Designing a minibinder against a ferroxidase

The surface this binder covers is a face of beta strands, with loops at its edges, on a ferroxidase from Protostomia. The binder has 89 residues and lays its first and third helices across that face. All structures and binding outcomes here come from computation, and none has been measured.

Target sequence: LTDLEYEKLSDKTLDHLSEVFENIFDSGDFSDIDNDITYSNGVLTVNLGPKLGTYVINKQTPNKQIWLSSPVSGPKRYDYMNGTWLYKYDRMSLNQLLHQEFSKMFKKDFKQFFFDLNDN

Starting binder sequence: PSKEELKKLRAKFSALKNERDFELADIKEELEEKGGISEKSRATVEKIRREAESAKEKFEEQFGGNDSATARNLREQFADLERKVAEFE

Predicted starting complex, target first:
């Protein structure tokens, strides 16, 4: 993955995820959650309040990775492989992990919000 | 202090904390496997504790009294990192 390819892919991914999270919180009754979502300087912060915690998803340009801090599953490093951001130890994509964790956290299906940017 | 400046400060600390969370997870695994941690790992934990204290001091100096969702969240992130460090005391 070239530096230019990494920058395009990582920026596109974080822009997309920012929109995904905004759409989720605009679509439902989440008024009891003190949430805010910020994408700034390559860092996406998804604040779900003190009870649910904070997701941090950021570019790690030296490694050509995306790093995740999940309040549920802890820190994970993602590599771009086979057209998506994968965690090599369980082969679950970043998108799949976020979908799974949000579904458990809120006890509802978020399938229509979490989709892979890979056309394949 | 502007709203945008506060959000940039949070982004910076969030990225740092994400990196420190990896270091602390490795040290926690060391503790669980060996029943203790090396002197190097203890120095790393202390470095992280001091970083959290320094960041918290700077934040309160610049944004003390700010009660926005972003400020509350950043205070929660400081507290979370402090709790993780305290596990090794």
């Amino acid at each position: 993955l070239t530096d230019l390819e990494y920058e395009k892919l990582s920026d596109k991914t974080l822009d997309h995820l920012s929109e995904v999270f905004e759409n989720i919180f605009d679509s439902g009754d989440f008024s009891d959650i003190d949430n805010d979502i910020t994408y700034s300087n390559g860092v996406l912060t998804v604040n779900l309040g003190p009870k649910l915690g904070t997701y941090v998803i950021n570019k790690q340009t030296p490694n050509k990775q995306i790093w995740l801090s999940s309040p549920v599953s802890g820190p994970k490093r993602y590599d771009y492989m086979n057209g998506t951001w994968l965690y090599k130890y369980d082969r679950m994509s970043l998108n799949q992990l976020l979908h799974q964790e949000f579904s458990k956290m809120f006890k509802k299906d978020f399938k229509q919000f979490f989709f892979d940017l890979n056309d394949n | 202090p502007s709203k945008e400046e506060l959000k940039k400060l949070r982004a910076k600390f969030s990225a740092l904390k994400n990196e420190r969370d990896f270091e602390l997870a490795d040290i926690k695994e060391e503790l669980e496997e060996k029943g203790g941690i090396s002197e190097k790992s203890r120095a790393t934990v202390e470095k992280i504790r001091r970083e959290a204290e320094s960041a918290k001091e700077k934040f309160e100096e610049q944004f003390g009294g700010n009660d926005s969702a972003t400020a509350r969240n950043l205070r929660e992130q400081f507290a979370d990192l402090e709790r993780k460090v305290a596990e090794f005391e």

Each mutant carries one or two replacements in the binder and is compared with the working design, meaning the best design so far. At the outset, that is the starting binder.

Problem. Is the mutant with A15N in helix 1 and A69L in helix 3 predicted to be the better binder?

Solution. No, it is predicted to be worse. Both alanines only graze the target. Asn15 rests against target Val43 and hydrogen-bonds to target Asn58, while Leu69 meets target Asp34 and Asp36. A greasy leucine beside two carboxylates may be costly, but the two replacements cannot be judged separately.

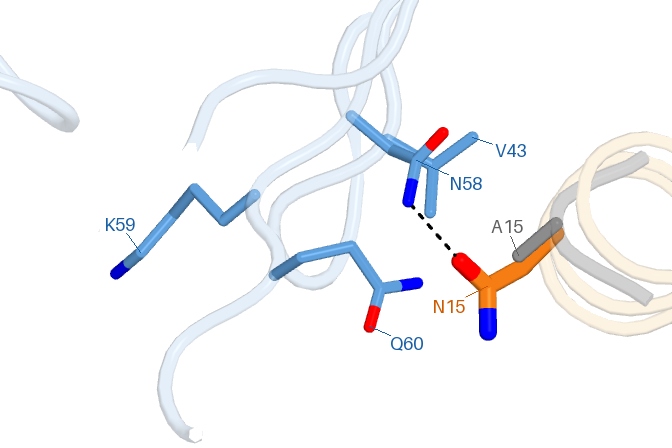
A15N is shown with target Val43, Asn58 and Gln60; in the close-ups the old side chain is gray, the new one orange and the target's residues blue. Throughout, dashed lines are the polar contacts of just the one model drawn; only those that persist from model to model count as bonds in the text.

Problem. With R10Y in helix 1 and E76K in helix 3, is the mutant expected to bind less or more avidly?

Solution. Far less avidly, by the prediction. Binder Arg10 forms a salt bridge with target Asp36, hydrogen-bonds to Thr38 and lies against Thr45, while binder Glu76 touches target Pro50. The mutant cannot be placed reliably on the target. Tyrosine lacks the charge for that salt bridge, though either replacement could be responsible.

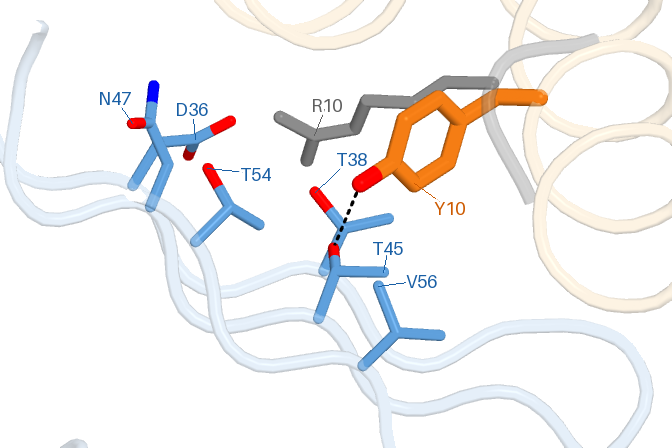
R10Y is shown with target Asp36, Thr38 and Thr45.

Problem. Does N73S, in helix 3, lose or gain predicted affinity?

Solution. It loses a great deal. The amide of binder Asn73 hydrogen-bonds to target Asn47 and Thr54, and with serine there the binding arrangement becomes uncertain. The shorter side chain probably cannot span both partners, which this design seems to need.

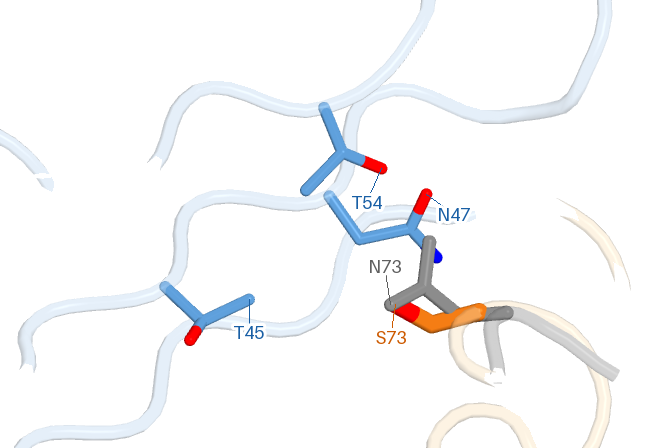
N73S is shown with target Thr45, Asn47 and Thr54.

Problem. What happens to modelled binding with A11M, in helix 1?

Solution. It likely falls sharply. Binder Ala11 sits against target Val43. Methionine keeps that contact and also reaches target Asn41, so the loss suggests that a long side chain crowds a spot where helix and strand lie close together.

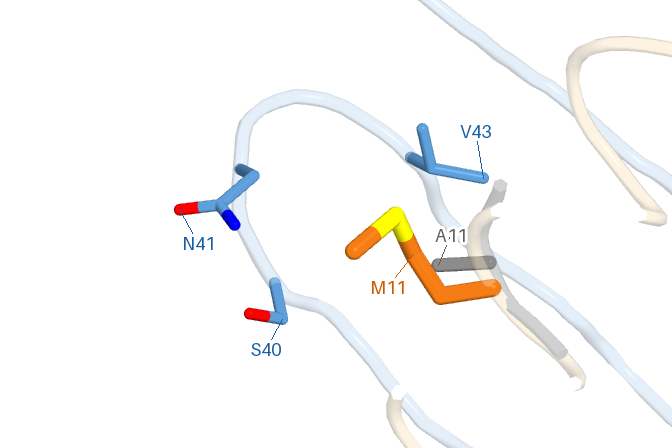
A11M is shown with target Ser40, Asn41 and Val43.

Problem. Do A69V and E76R, both in helix 3, make a better predicted binder?

Solution. No, a much worse one. Binder Ala69 lies at the fringe of target Asp34, Asp36 and Asn47, and binder Glu76 touches target Pro50. No dependable complex emerges for the mutant, so there are no new contacts to read. Branched valine is less comfortable in a helix than alanine, and arginine reverses a charge, so either could matter.

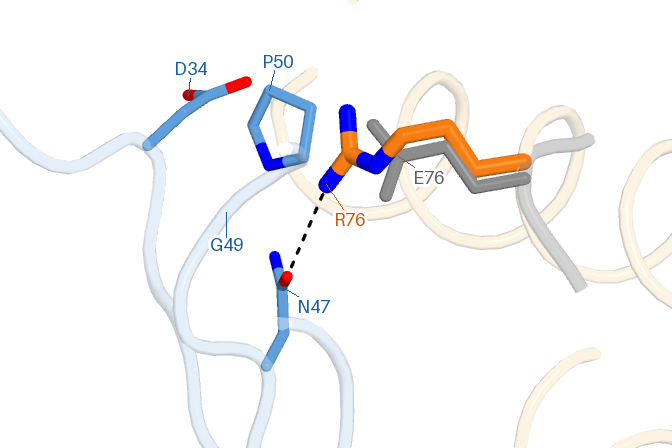
E76R is shown with target Asp34, Asn47, Gly49 and Pro50.

Problem. Is the R10Q mutant expected to hold the target less or more avidly?

Solution. Less avidly, in the model. Binder Gln10 retains the hydrogen bond to target Thr38 and the contact with Thr45, but being neutral it forms no salt bridge with Asp36. That probably accounts for the drop, which new contacts from binder Ala11, Asp21 and Ala69 do not offset.

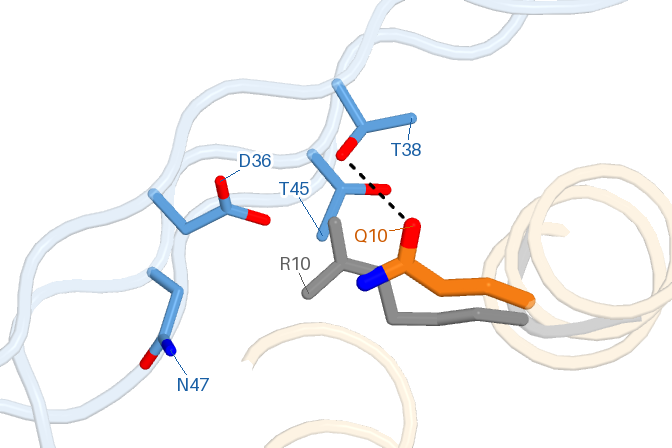
R10Q is shown with target Asp36, Thr38 and Thr45.

Problem. Does F22M, in helix 1, lose or gain computed affinity?

Solution. Neither, so the working design stays. Binder Phe22 nestles among target Trp67, Pro75, Lys76 and Arg77. Methionine keeps all but Lys76, and its flexible, nonpolar chain seems an adequate substitute for the ring. Elsewhere, binder Thr70 gains a hydrogen bond to target Asp36, and binder Asp21 loses one to target Ser69.

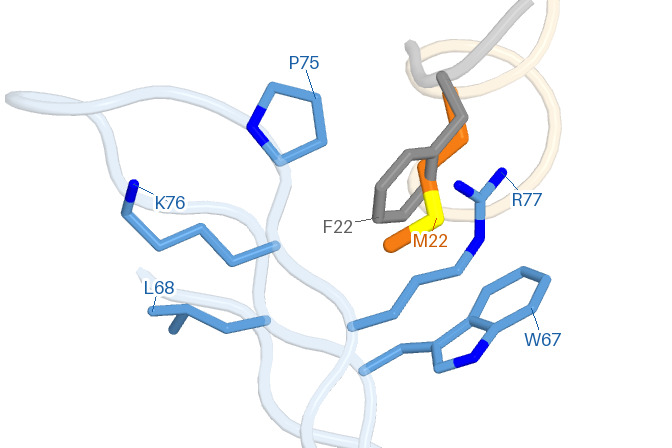
F22M is shown with target Trp67, Pro75, Lys76 and Arg77.

Problem. What happens to predicted binding with F22I?

Solution. It likely goes down. Isoleucine touches target Trp67, Pro75 and Arg77, just as methionine does, so the contacts alone do not explain the difference. Its shorter, branched shape may fill the patch less well than a ring or a flexible chain.

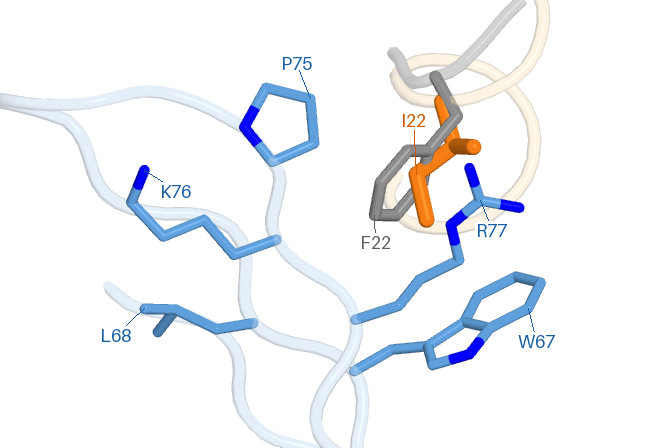
F22I is shown with target Trp67, Pro75, Lys76 and Arg77.

Problem. Is the mutant with Q77F, in helix 3, predicted to bind better?

Solution. No, it is predicted to bind worse. Binder Gln77 only skims target Thr45 and Thr54. Phenylalanine settles against Thr54, but binder Asn73 loses its hydrogen bond to target Asn47, perhaps because the ring disturbs this polar neighborhood. New bonds from binder Lys7 and Thr70 to target Asp36 do not compensate.

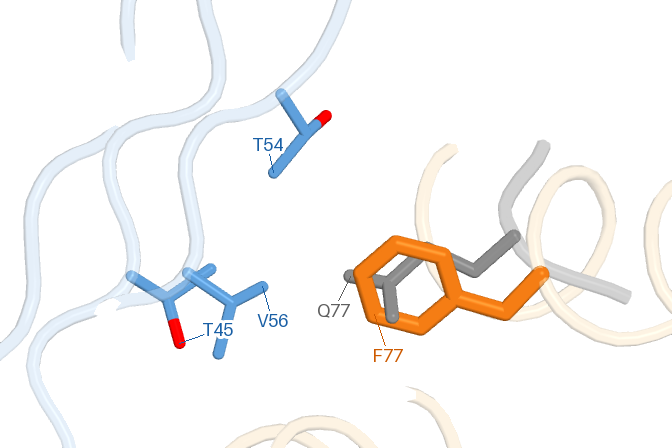
Q77F is shown with target Thr45, Thr54 and Val56.

Problem. Should R72E, in helix 3, make modelled binding less or more avid?

Solution. It comes out about equally avid and is not adopted. Binder Arg72 forms a salt bridge with target Asp34, whereas glutamate has no lasting target contact. This bridge to a loop may be worth little because water competes for both charges. As with F22M, binder Thr70 gains its hydrogen bond and binder Asp21 loses its own.

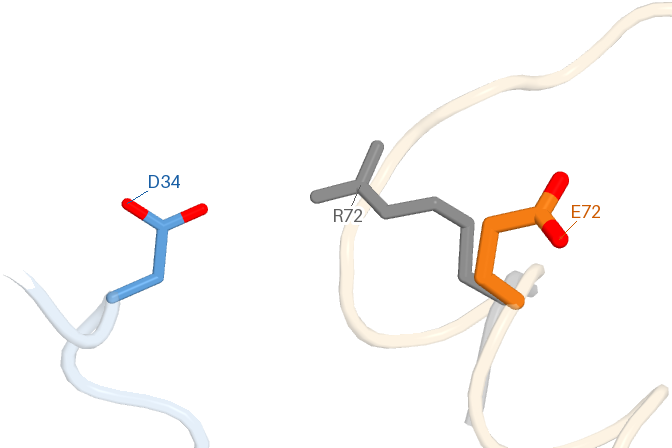
R72E is shown with target Asp34.

Problem. Does D21L, in helix 1, lose or gain predicted affinity?

Solution. It loses affinity. Binder Asp21 accepts a hydrogen bond from target Ser69, while leucine only brushes Ser69 and Pro75. It appears to give up a polar partner without burying enough surface in return. That bond also lapses in mutants predicted to be comparable, so its loss may not be the whole reason.

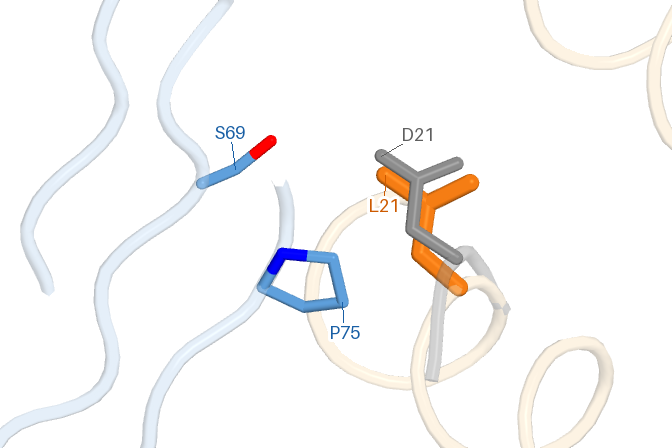
D21L is shown with target Ser69 and Pro75.

Problem. What happens to computed binding with A11S?

Solution. It likely goes up, and this mutant becomes the working design. Serine keeps alanine's contact with target Val43 and, unlike methionine, stays small while offering a hydroxyl to a largely polar surface. Binder Thr70 gains a hydrogen bond to target Asp36, but it does so in weaker mutants too, so the contacts leave the gain unexplained.

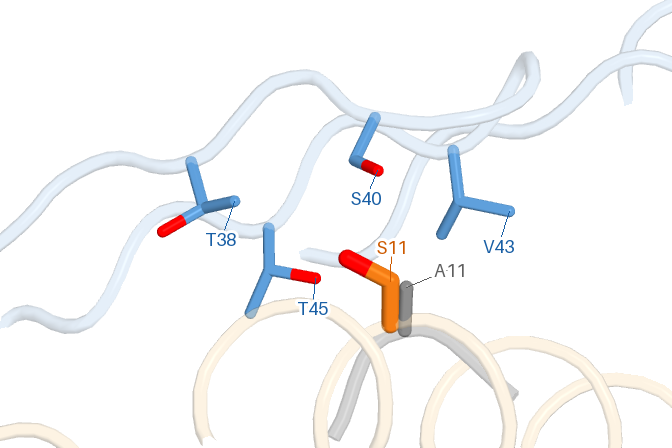
A11S is shown with target Thr38, Ser40 and Val43.

Problem. Is the mutant combining F22M and R72G predicted to be the better binder?

Solution. No, it is predicted to be worse. Binder Met22 keeps the target partners of the phenylalanine, and binder Asp26 gains a salt bridge with target Arg77, but Gly72 gives up the bridge to target Asp34. Since F22M and R72E are each tolerated in the starting binder, glycine may be loosening helix 3, although this mutant does not isolate it.

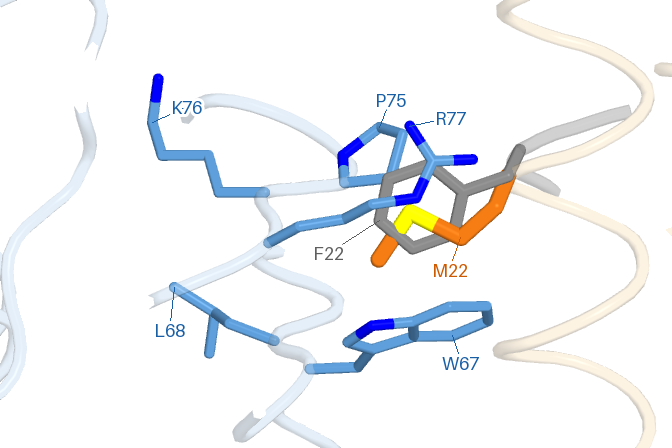
F22M is shown with target Trp67, Pro75, Lys76 and Arg77.

Problem. With K17Y in helix 1 and N73S in helix 3, is the mutant expected to bind less or more avidly?

Solution. Far more avidly, by the prediction, and both replacements join A11S in the working design. Binder Lys17 has no steady partner, whereas Tyr17 lays its broad side chain against target Ser69. Binder Ser73 trades asparagine's hydrogen bonds for plain contact with target Asp36 and Asn47.

The binder seems to reseat itself. Its Arg10 loses the salt bridge to target Asp36 and the hydrogen bond to Thr38, though it still leans on Thr38. Binder Ser11 meets target Ser40, binder Ser14 meets target Thr45, and binder Ala15 eases away from target Val43. N73S alone is strongly unfavorable in the starting binder, so its effect evidently depends on context. Tyr17 may make the difference, but it is not tested alone, and Ser11 is now present too.

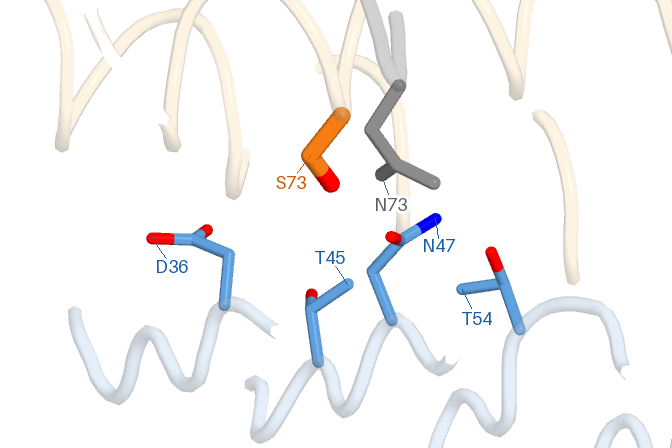
N73S is shown with target Asp36, Asn47 and Thr54.

Problem. Does the mutant with A15I and F22M lose or gain modelled affinity?

Solution. It loses heavily. Binder Ile15 presses on target Val43, which alanine only grazes, and Met22 keeps the partners of Phe22. Binder Lys7, Ser11 and Ser14 lose contact with target Thr38, Ser40 and Thr45, respectively. New polar bonds, including the restored salt bridge from binder Arg10, do not make up for this. Isoleucine may be propping helix 1 off the sheet, although methionine could contribute.

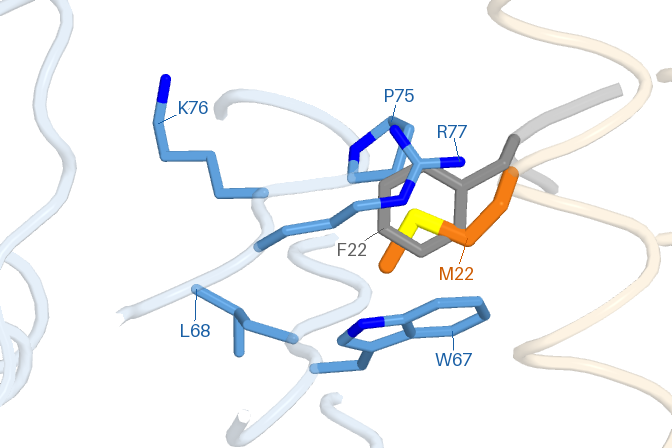
F22M is shown with target Trp67, Pro75, Lys76 and Arg77.

Problem. What happens to predicted binding with S14G, in helix 1?

Solution. It likely rises, and S14G enters the working design. Binder Ser14 hydrogen-bonds to target Thr45 and touches Val56, while glycine makes only faint contact with these and Val43. Binder Ser11, however, gains a hydrogen bond to the backbone of target Ser40. Removing the side chain may let the helix settle closer, outweighing glycine's usual cost to helix stability.

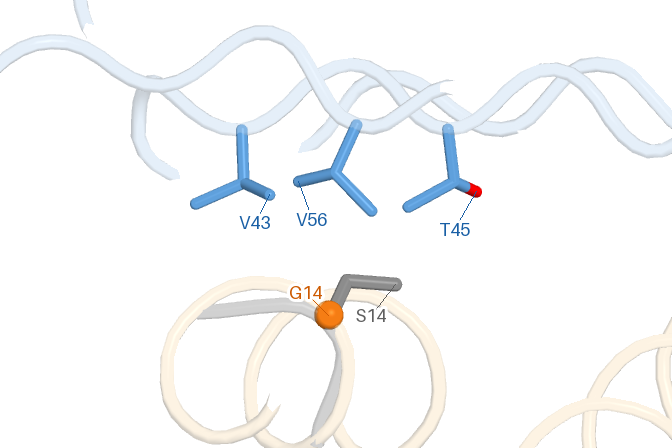
S14G is shown with target Val43, Thr45 and Val56.

Problem. Is the E76Q mutant predicted to be the better binder?

Solution. No, it is predicted to be comparable, and Glu76 stays. The binder's glutamate now hydrogen-bonds to target Asn47 and rests against Gly49 and Pro50, with the like charge of target Asp34 nearby. Glutamine keeps those contacts, removes the repulsion and adds hydrogen bonds to target Thr54 and the Gly49 backbone. Why this brings no clear gain is not evident from the contacts.

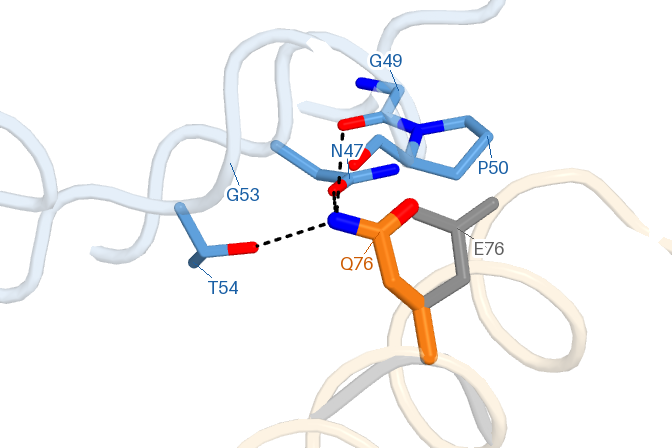
E76Q is shown with target Asn47, Gly49, Pro50 and Thr54.

Problem. Is the F22S mutant expected to bind less or more avidly?

Solution. Much less avidly, in the model, which no longer finds a trustworthy placement for the binder. A small, polar serine is unlikely to cover target Trp67, Pro75, Lys76 and Arg77 as the ring does. Together with the methionine and isoleucine mutants, this suggests a nonpolar anchor that needs both bulk and reach.

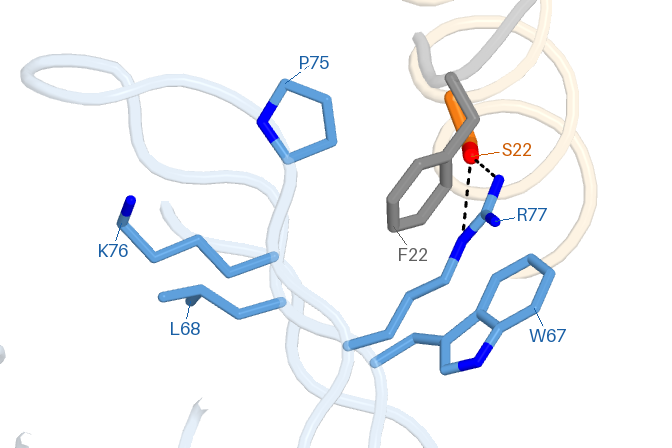
F22S is shown with target Trp67, Pro75, Lys76 and Arg77.

Problem. Does R10F lose or gain computed affinity?

Solution. It loses a large amount. Phenylalanine touches target Thr38 and Thr45 just as arginine does, and the working design has no salt bridge here to lose. Yet binder Lys7, Ser11 and Ser73 come away from target Thr38, Ser40 and Asp36, respectively. The rigid ring probably fits between helix and sheet less well than arginine's flexible chain and charged tip.

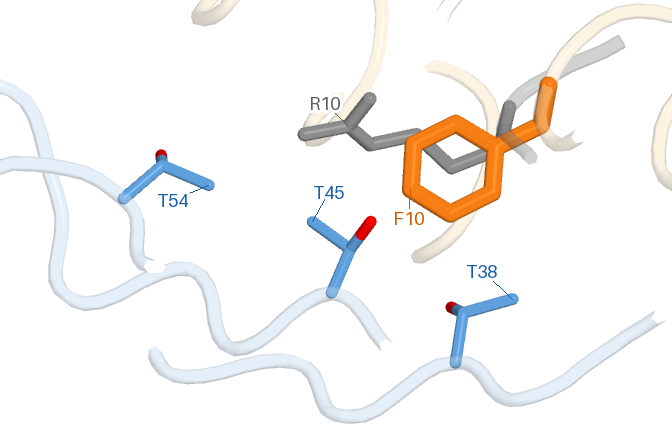
R10F is shown with target Thr38, Thr45 and Thr54.

The best design overall carries A11S, S14G, K17Y and N73S. It is predicted to bind far better than the starting binder, and its interface is modelled with confidence.

Final binder sequence: PSKEELKKLRSKFGALYNERDFELADIKEELEEKGGISEKSRATVEKIRREAESAKEKFEEQFGGNDSATARSLREQFADLERKVAEFE

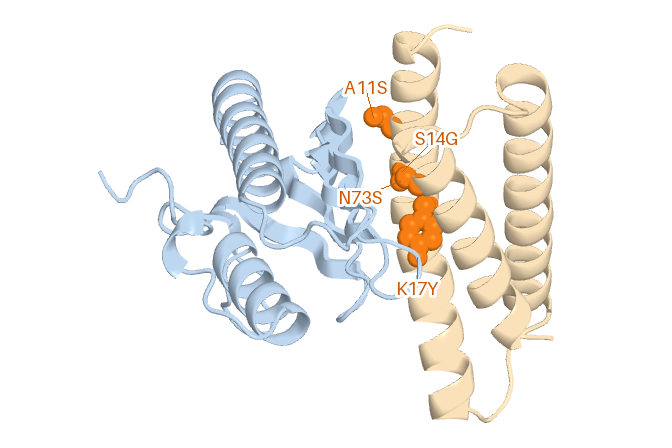
The whole final complex is shown with the target pale blue, the binder pale orange and the side chains that differ from the start as orange spheres.

For this target, the predictions favor a large nonpolar anchor at binder position 22, against target Trp67, Pro75, Lys76 and Arg77. Phenylalanine serves, methionine is comparable in the starting binder, and isoleucine and serine fall short. Nearby, binder Asn18 hydrogen-bonds to target Asn58 and Ser69, and binder Asp21 is preferred to leucine beside Ser69. Tyr17, also against target Ser69, is favored as a pair with Ser73, against target Asp36 and Asn47.

Where helix 1 crosses target Ser40, Val43 and Thr45, the predictions favor small binder residues: serine at 11, glycine at 14 and, less certainly, alanine at 15. Arginine is preferred at binder position 10, over target Thr38 and Thr45, even without its salt bridge. The helix 3 edge is more forgiving, accepting arginine or glutamate at 72 and glutamate or glutamine at 76.

The predictions argue against bulk at binder position 11, an aromatic ring at 10 or 77, and N73S on its own. Larger residues at 15 or 69, glycine at 72 and a positive charge at 76 also merit caution, although each appears only alongside another replacement.